A minibinder against a Rokubacteria STAS domain

The starting design is a helical minibinder of 93 residues that lies with helix 3 across its target, a STAS domain-containing protein from unclassified Candidatus Rokubacteria. All structures and binding outcomes here are computed, and none comes from an assay.

Target sequence: MLRIEPVETSIGDCVLRLEGEVVGPWVAEIRRSCDQALATGARLTLELTDVTFIDRAGVELFRQLMRAGVVVVNCSPFLQTQLGT

Starting design: GLTAEDIREAMRIFAEVVAKAKGYSDYEELREKEPKVAHNIERHAEFMVDILEEDGDEEAVRHLLRGIIDAFRDEIPSEELDKAREVVLRRIQ

Backbone model:
């Protein structure tokens, strides 16, 4: 189960808070949410404090997003290791 | 070389240390009392097995295993964590 929740921020910034497990079809849902946010021209931050697990497709997605300038914050030590941060 | 069985056994050993450090009699009791913690340990074990079997990347597995152990630094006392780290990492060297 994954929740994707927009967080109110200043103009030009978008934060999506993720909670749960990034697995299976949820990877596609995260991509869609990120694409929607980026289409507005906002700087996008993904907040992962309550993310407990990421599957291999999810790791690849987050790496692609970080290469594209998306900021990822509050990863657990394990997730930081998976993502190369 | 490193095998899926090595990873699963290393993670089984780690899981029992976590259970004992949290005051449970064994991992089975941890699974009953804290199923989210147990699920997380089991998911990460299979993630590392998948990397080994699909990519053959033993160094990535060792790196990730260190990371999952360190993720429990706020869950168990540091002395117990250090013991677990030594035992687990020795098995996969």
């Amino acid at each position: 189960m994954l929740r994707i929740e927009p967080v109110e921020t200043s103009i030009g910034d978008c934060v999506l808070r993720l909670e749960g497990e990034v697995v299976g079809p949820w990877v596609a849902e995260i991509r869609r949410s990120c694409d929607q946010a980026l289409a507005t021209g906002a700087r996008l931050t993904l907040e992962l404090t309550d993310v407990t697990f990421i599957d291999r497709a999810g790791v690849e997605l987050f790496r692609q997003l970080m290469r594209a300038g998306v900021v990822v914050v509050n990863c657990s030590p394990f997730l930081q290791t998976q993502l190369g941060t | 070389g490193l095998t899926a069985e090595d990873i699963r056994e290393a993670m089984r050993i780690f899981a029992e240390v976590v259970a004992k450090a949290k005051g449970y009699s064994d991992y089975e009791e941890l699974r009953e009392k804290e199923p989210k913690v147990a699920h997380n340990i089991e998911r990460h074990a299979e993630f590392m097995v998948d990397i080994l079997e699909e990519d053959g990347d033993e160094e990535a597995v060792r790196h990730l295993l260190r990371g999952i152990i360190d993720a429990f630094r706020d869950e168990i006392p540091s002395e117990e964590l250090d013991k677990a780290r030594e035992v687990v990492l020795r098995r996969i060297q």

Along helix 3, H39 hydrogen-bonds to target E21, N40 to the backbone of target T52, and R43 pairs with target E21 while lying against target F53. F47 rests among target F53, D55, R56, V59 and Q82. Further along, the binder's I51, E54 and D55 gather around target R56. H44, together with I68 from helix 4, contacts target F78, which belongs to a short helical stretch. Substitutions always refer to the binder, and each mutant is built from, and compared with, the best design so far.

1. E32R+H44Y. E32, in helix 2, has no steady partner on the target, while H44 leans on target F78. The pair has essentially no effect on predicted binding and is not kept. R32 stays out of contact, and Y44 only grazes target F53 and F78, so the larger ring seems to find little extra surface.

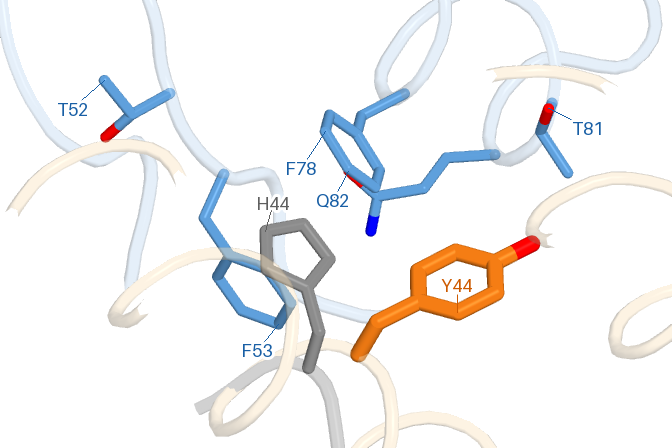
H44Y near target T52, F53, F78, T81 and Q82, with the old side chain gray, the new one orange and target residues blue. In every panel, a dashed line is a polar contact in that particular model; the text counts only contacts that most of the models share.

2. F47R+A71F. F47 covers target F53 and its neighbors, and A71, in helix 4, brushes target P77 and F78. Following these substitutions, predicted binding is sharply reduced, and the binder cannot be placed reliably. An arginine close to target R56 could be repelled, and a phenylalanine at 71 could crowd the target helix.

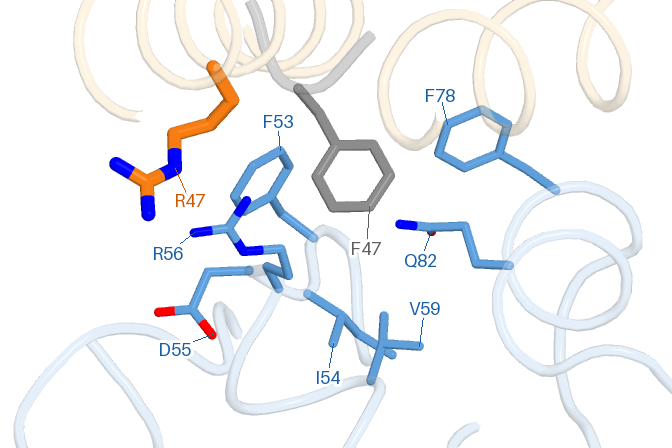
F47R with target F53, D55, R56, V59 and Q82.

3. R43I+D50E. R43 bridges to target E21 and lies against target F53; the binder's D50 just reaches target R56. The change seems to do nothing to predicted binding and is set aside. I43 gives up the salt bridge but keeps the contact with target F53, and the longer E50 settles against target R56. Either that bridge is dispensable or E50 makes up for it.

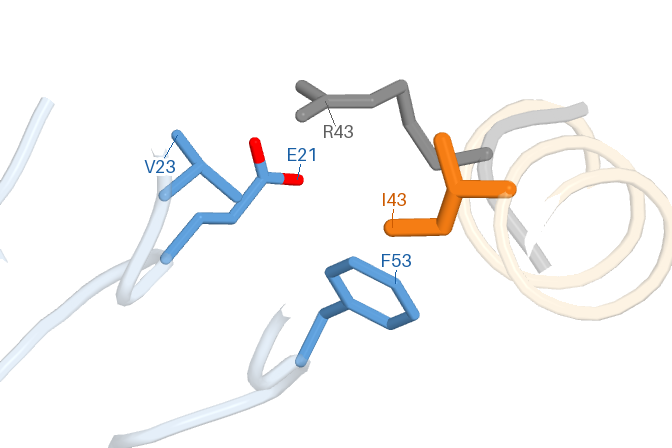
R43I beside target E21, V23 and F53.

4. H44Y+R90E. H44 sits against target F78, and R90, in helix 5, makes no lasting target contact. Once both are replaced, the modelled interaction stays about as it was, so the starting design stands. This time Y44 contacts target F53 and F78 and hydrogen-bonds to the backbone of target T52, while E90 remains uninvolved. The contacts do not explain why this fuller engagement brings no gain.

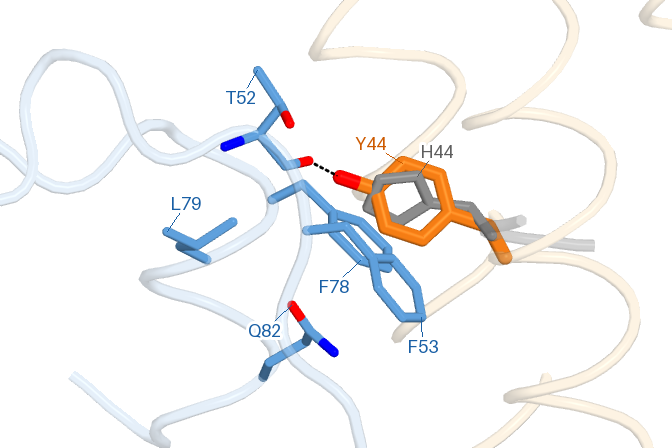
H44Y among target T52, F53, F78, L79 and Q82.

5. R43Y+L64Y. R43 spans target E21 and F53, and L64, in helix 4, lightly touches target T81 and Q82. The predicted affinity trails far behind that of the best design so far, with no dependable binding mode. Since isoleucine was tolerated at 43, the lost charge is an incomplete explanation, and ring bulk at either site may matter more.

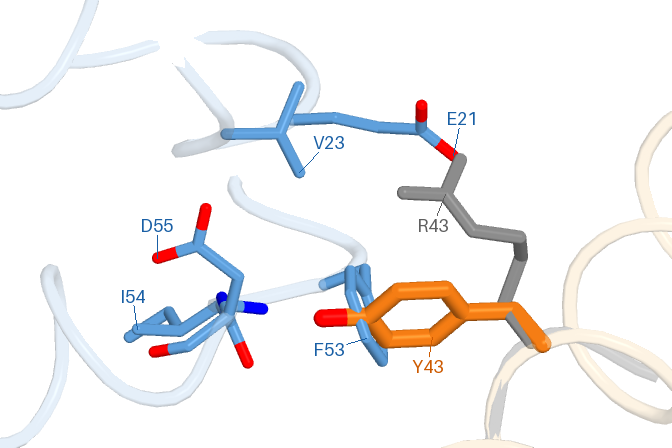
R43Y, laid onto the earlier design's pose, near target E21, V23 and F53.

6. H39Y+R43F. Both original residues make polar contacts with target E21. This mutant's computed affinity sinks far below the best design so far, and its position on the target is uncertain. Changing both partners together may leave the target's carboxylate poorly satisfied beside bulky rings.

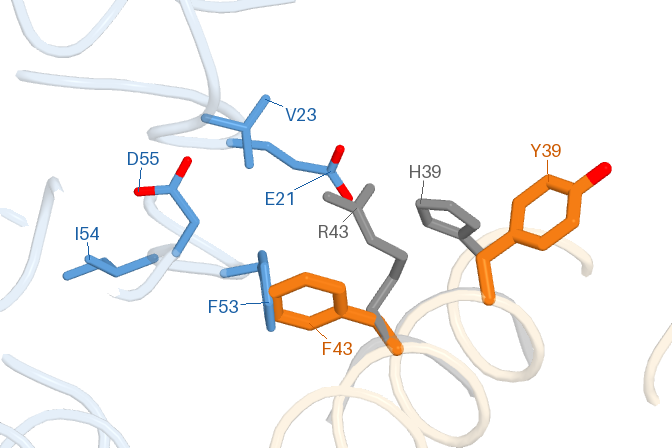
H39Y and R43F, laid onto the earlier design's pose, near target E21, V23 and F53.

7. R43H+R73H. R43 contacts target E21 and F53, whereas R73, in helix 4, has no steady partner. The pair weakens predicted binding, and no convincing complex emerges. Histidine is shorter than arginine and mostly neutral, so it may replace neither the salt bridge nor the aliphatic contact, though R73H could also contribute.

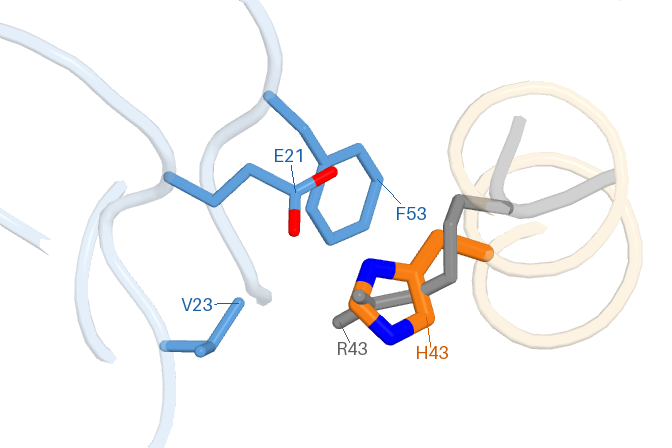
R43H beside target E21, V23 and F53.

8. D50Y+L64Y. Both are marginal contacts, the binder's D50 with target R56 and L64 with target T81 and Q82. With the tyrosines in place, predicted binding is greatly reduced and the pose is unreliable. L64Y is shared with mutant 5, which suggests that a lightly touching residue need not have room to grow.

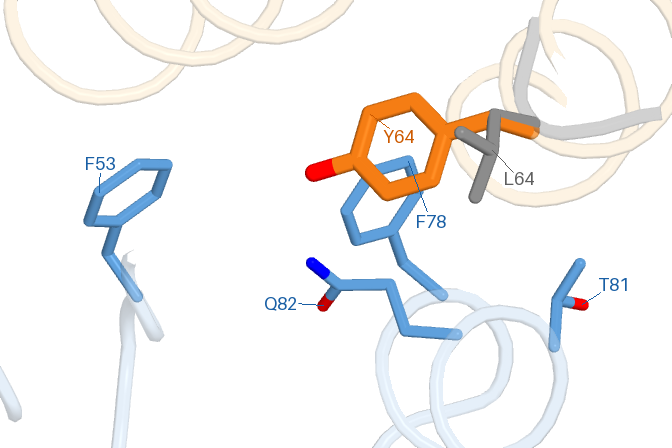
L64Y, laid onto the earlier design's pose, near target F53, F78, T81 and Q82.

9. F47V+I68W. F47 fills the patch around target F53, and I68 rests on target F78. The change seems to hurt predicted binding badly, leaving the docking unresolved. Valine probably leaves a gap where the ring was, while tryptophan may overfill the space beside target F78.

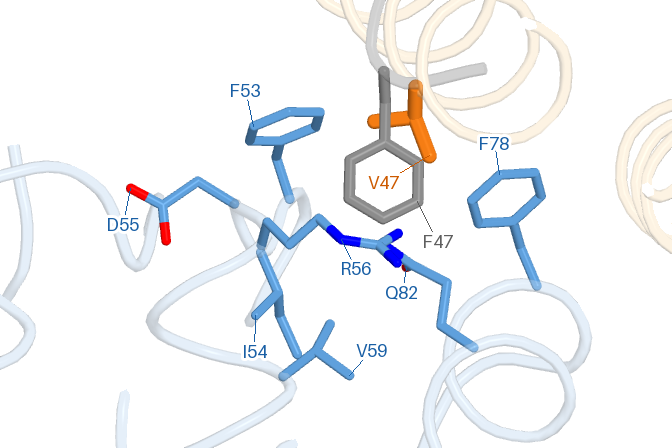
F47V with target F53, R56, V59, F78 and Q82.

10. R43W+L64Y. R43 reaches target E21 and F53, and L64 skims target T81 and Q82. Once these are substituted, the modelled interaction is severely undermined, with no trustworthy placement. L64Y has now fared poorly with different partners, which makes it a suspect and leaves the effect of W43 unclear.

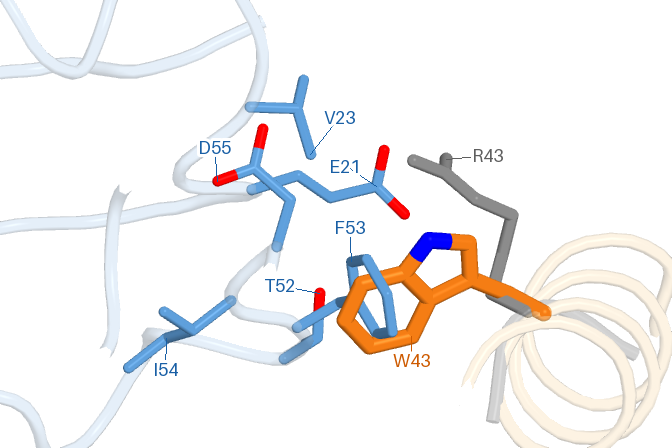
R43W, laid onto the earlier design's pose, near target E21, V23, T52 and F53.

11. I51V+E75L. I51 lies against target R56, and E75, in helix 4, has no steady target contact. The predicted affinity exceeds that of the starting design, and this becomes the best design so far. V51 keeps its contact with target R56, while L75 now meets target F78 and A71 closes against the same ring. Exchanging a carboxylate for a greasy side chain beside that phenylalanine is the likelier cause, although the substitutions are not tested separately.

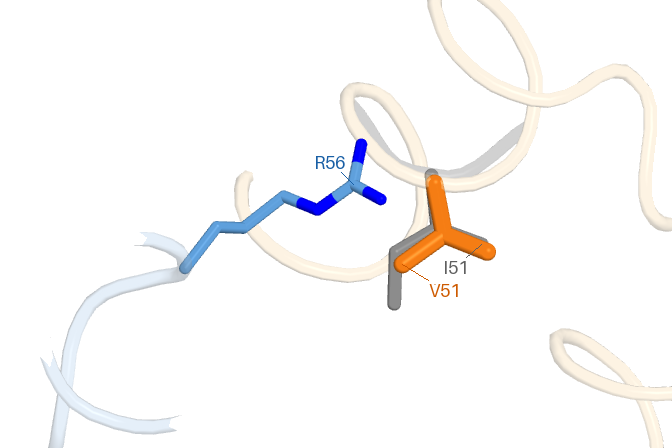
I51V beside target R56.

12. R43A+E54Y. Each original residue makes a salt bridge, R43 with target E21 and the binder's E54 with target R56. The mutant's computed affinity falls far below the best design so far, and no clear pose is found. Both ion pairs are necessarily lost, and alanine, unlike isoleucine, offers little to cover target F53.

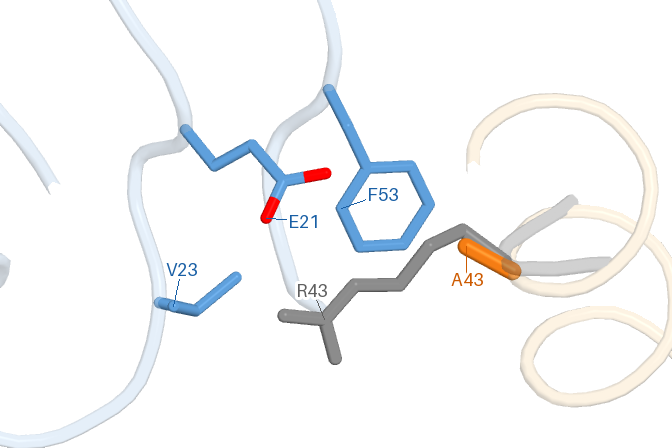
R43A, laid onto the earlier design's pose, near target E21, V23 and F53.

13. R43M+F47I. Both residues lie against target F53; R43 also pairs with target E21, and F47 extends to target D55, R56 and V59. The pair greatly weakens predicted binding, and the complex is poorly defined. Both replacements are hydrophobic, so greasiness alone appears insufficient. The flat ring at 47 may be what fits.

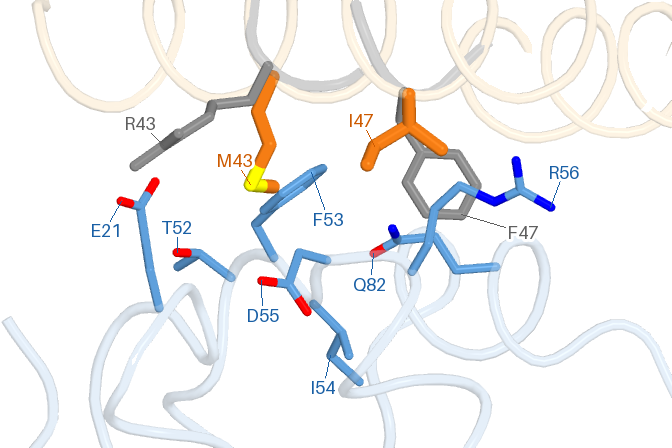
R43M and F47I, laid onto the earlier design's pose, near target E21, F53, R56 and Q82.

14. E54D+F72M. The binder's E54 pairs with target R56, and F72, in helix 4, now rests on target F78. Following the substitutions, predicted binding is reduced. D54 retains the salt bridge, but M72 loses steady contact. The binder's D50 and L64 gain contacts with target R56 and Q82, respectively, while H39 lets go of target E21, H44 of target Q82 and A71 of target F78. With the ion pair intact, the thinner cover on target F78 is the more plausible cause.

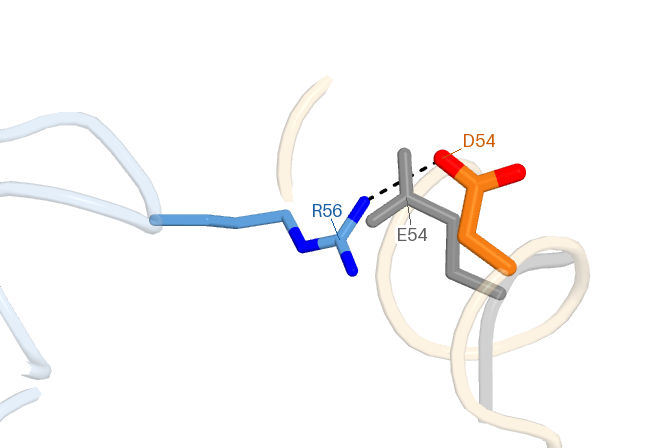
E54D beside target R56.

15. F47H+H63Y. F47 lies over target F53, D55, R56 and V59, and H63, in helix 4, grazes target T81 and G84. The change seems to hurt modelled binding considerably, and the binder finds no convincing position. Histidine keeps a ring at 47, but a smaller, more polar one that probably suits this patch less well. Y63 may add crowding of its own.

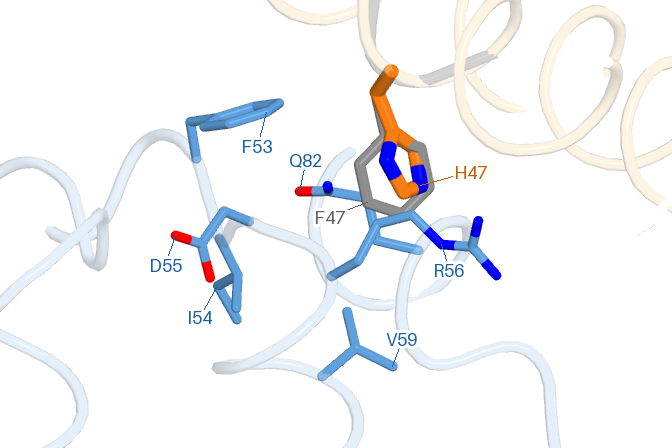
F47H, laid onto the earlier design's pose, near target F53, D55, R56 and V59.

16. H44Y+D74E. H44 by now contacts target F53, F78 and Q82, while D74, in helix 4, has no steady partner. Once these substitutions are made, the predicted interaction is strengthened, and both are carried forward. Y44 keeps the histidine's contacts and hydrogen-bonds to the backbone of target T52, a bond that N40 gives up. E74 just reaches target P77. H44Y brought no gain in mutants 1 and 4, so the benefit may depend on E74 or on the V51 and L75 background.

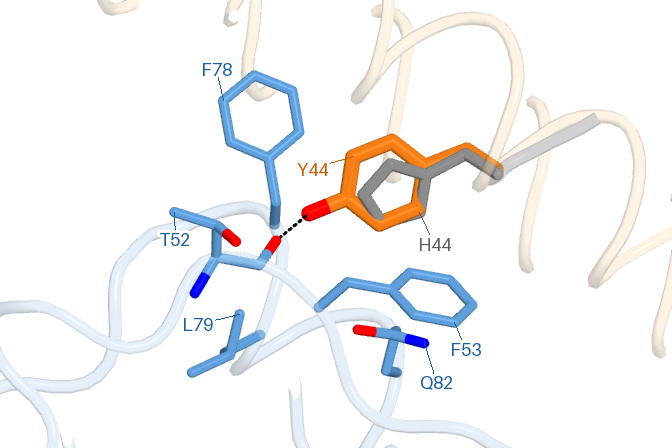
H44Y among target T52, F53, F78, L79 and Q82.

17. V37L+N40S. Both lie early in helix 3, where V37 has no steady target contact and N40 now only brushes target T52. The predicted affinity far exceeds that of the best design so far, and this mutant takes its place. L37 and S40 both contact target F78, and S40 takes over from Y44 the hydrogen bond to the backbone of target T52. K36 gains salt bridges to target E19 and D50, while F47 withdraws from target D55 and R56. The small serine probably lets this end of the helix settle closer as the longer leucine reaches target F78, but their shares cannot be separated.

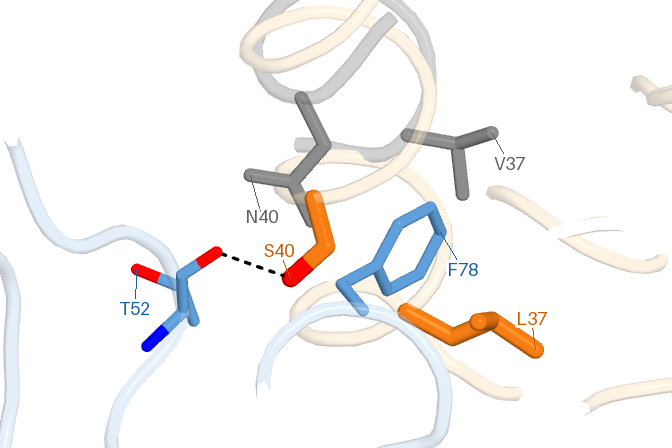
V37L and N40S with target T52 and F78.

18. L37Y+F47L. L37 sits against target F78, and F47 against target F53. This mutant's computed affinity drops far below the best design so far, with no reliable pose. Tyrosine may be too large at 37, and leucine may cover target F53 less well than a ring. Every replacement of F47 has fared badly, though always alongside another substitution.

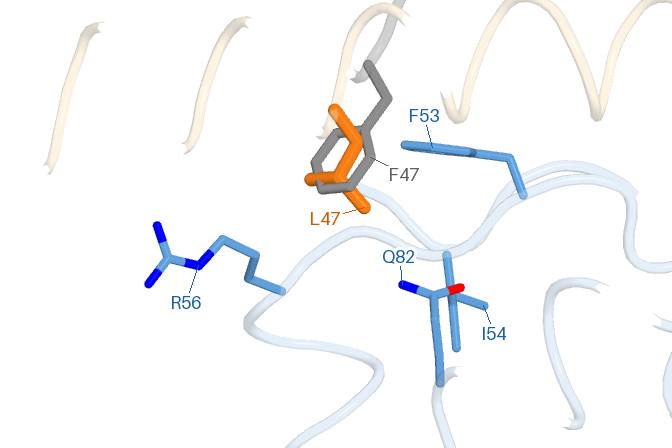
F47L with target F53, I54, R56 and Q82.

19. S40L+Y44F. S40 bonds to the backbone of target T52 and touches target F78. Y44 lies among target F53, F78 and Q82, and now hydrogen-bonds to target Q82 and the backbone of target I54. Removing both hydroxyls weakens predicted binding. F44 keeps the ring contacts without the hydrogen bonds, and L40 only grazes target T52 and F53. K36 loses target E19 and D50, while F47 returns to target D55, R56 and V59. The helix seems to rock back, perhaps propped away by the bulkier leucine.

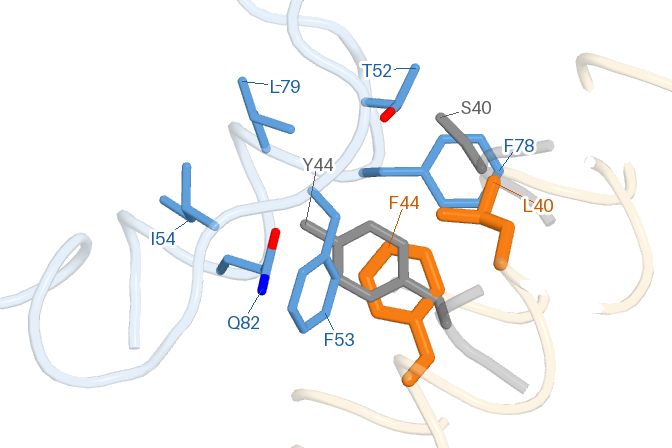
S40L and Y44F with target T52, F53, I54, F78 and Q82.

The best design overall is mutant 17, which carries V37L+N40S+H44Y+I51V+D74E+E75L. It has a confidently modelled interface and is predicted to bind far better than the starting design.

Final design: GLTAEDIREAMRIFAEVVAKAKGYSDYEELREKEPKLAHSIERYAEFMVDVLEEDGDEEAVRHLLRGIIDAFRELIPSEELDKAREVVLRRIQ

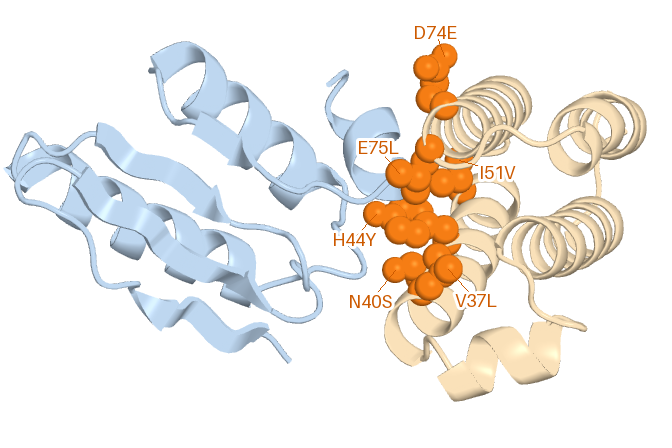
The final complex, with the target pale blue, the binder pale orange and the side chains that differ from the start as orange spheres.

The predictions favor, above all, a close-fitting, largely hydrophobic collar around target F78 and P77. The binder's L37, I41, Y44, I68 and F72 surround target F78, while A71, F72 and L75 cover target P77. Helix 4 also lies against target T81 through L64 and I68, with backbone hydrogen bonds from G67 and I68.

Along the target loop containing T52, F53 and I54, the predictions favor a small hydrogen-bonding residue at binder position 40, tyrosine at 44 for both its ring and its hydroxyl, and phenylalanine at 47 against target F53. Complementary polar groups line the edges: K36 faces target E19 and D50, H39 and R43 face target E21, and the binder's D55 faces target R56. Position 43 seems to need contact with target F53, and isoleucine serves there in the company of E50.

The predictions disfavor replacing F47 or F72, removing the hydroxyls at 40 and 44 together, and giving up the salt bridges to target E21 and R56 at once. They also disfavor new aromatic rings at binder positions 37, 43, 64, 68 and 71. Because every mutant carries paired substitutions, these cautions apply most firmly to the combinations tried.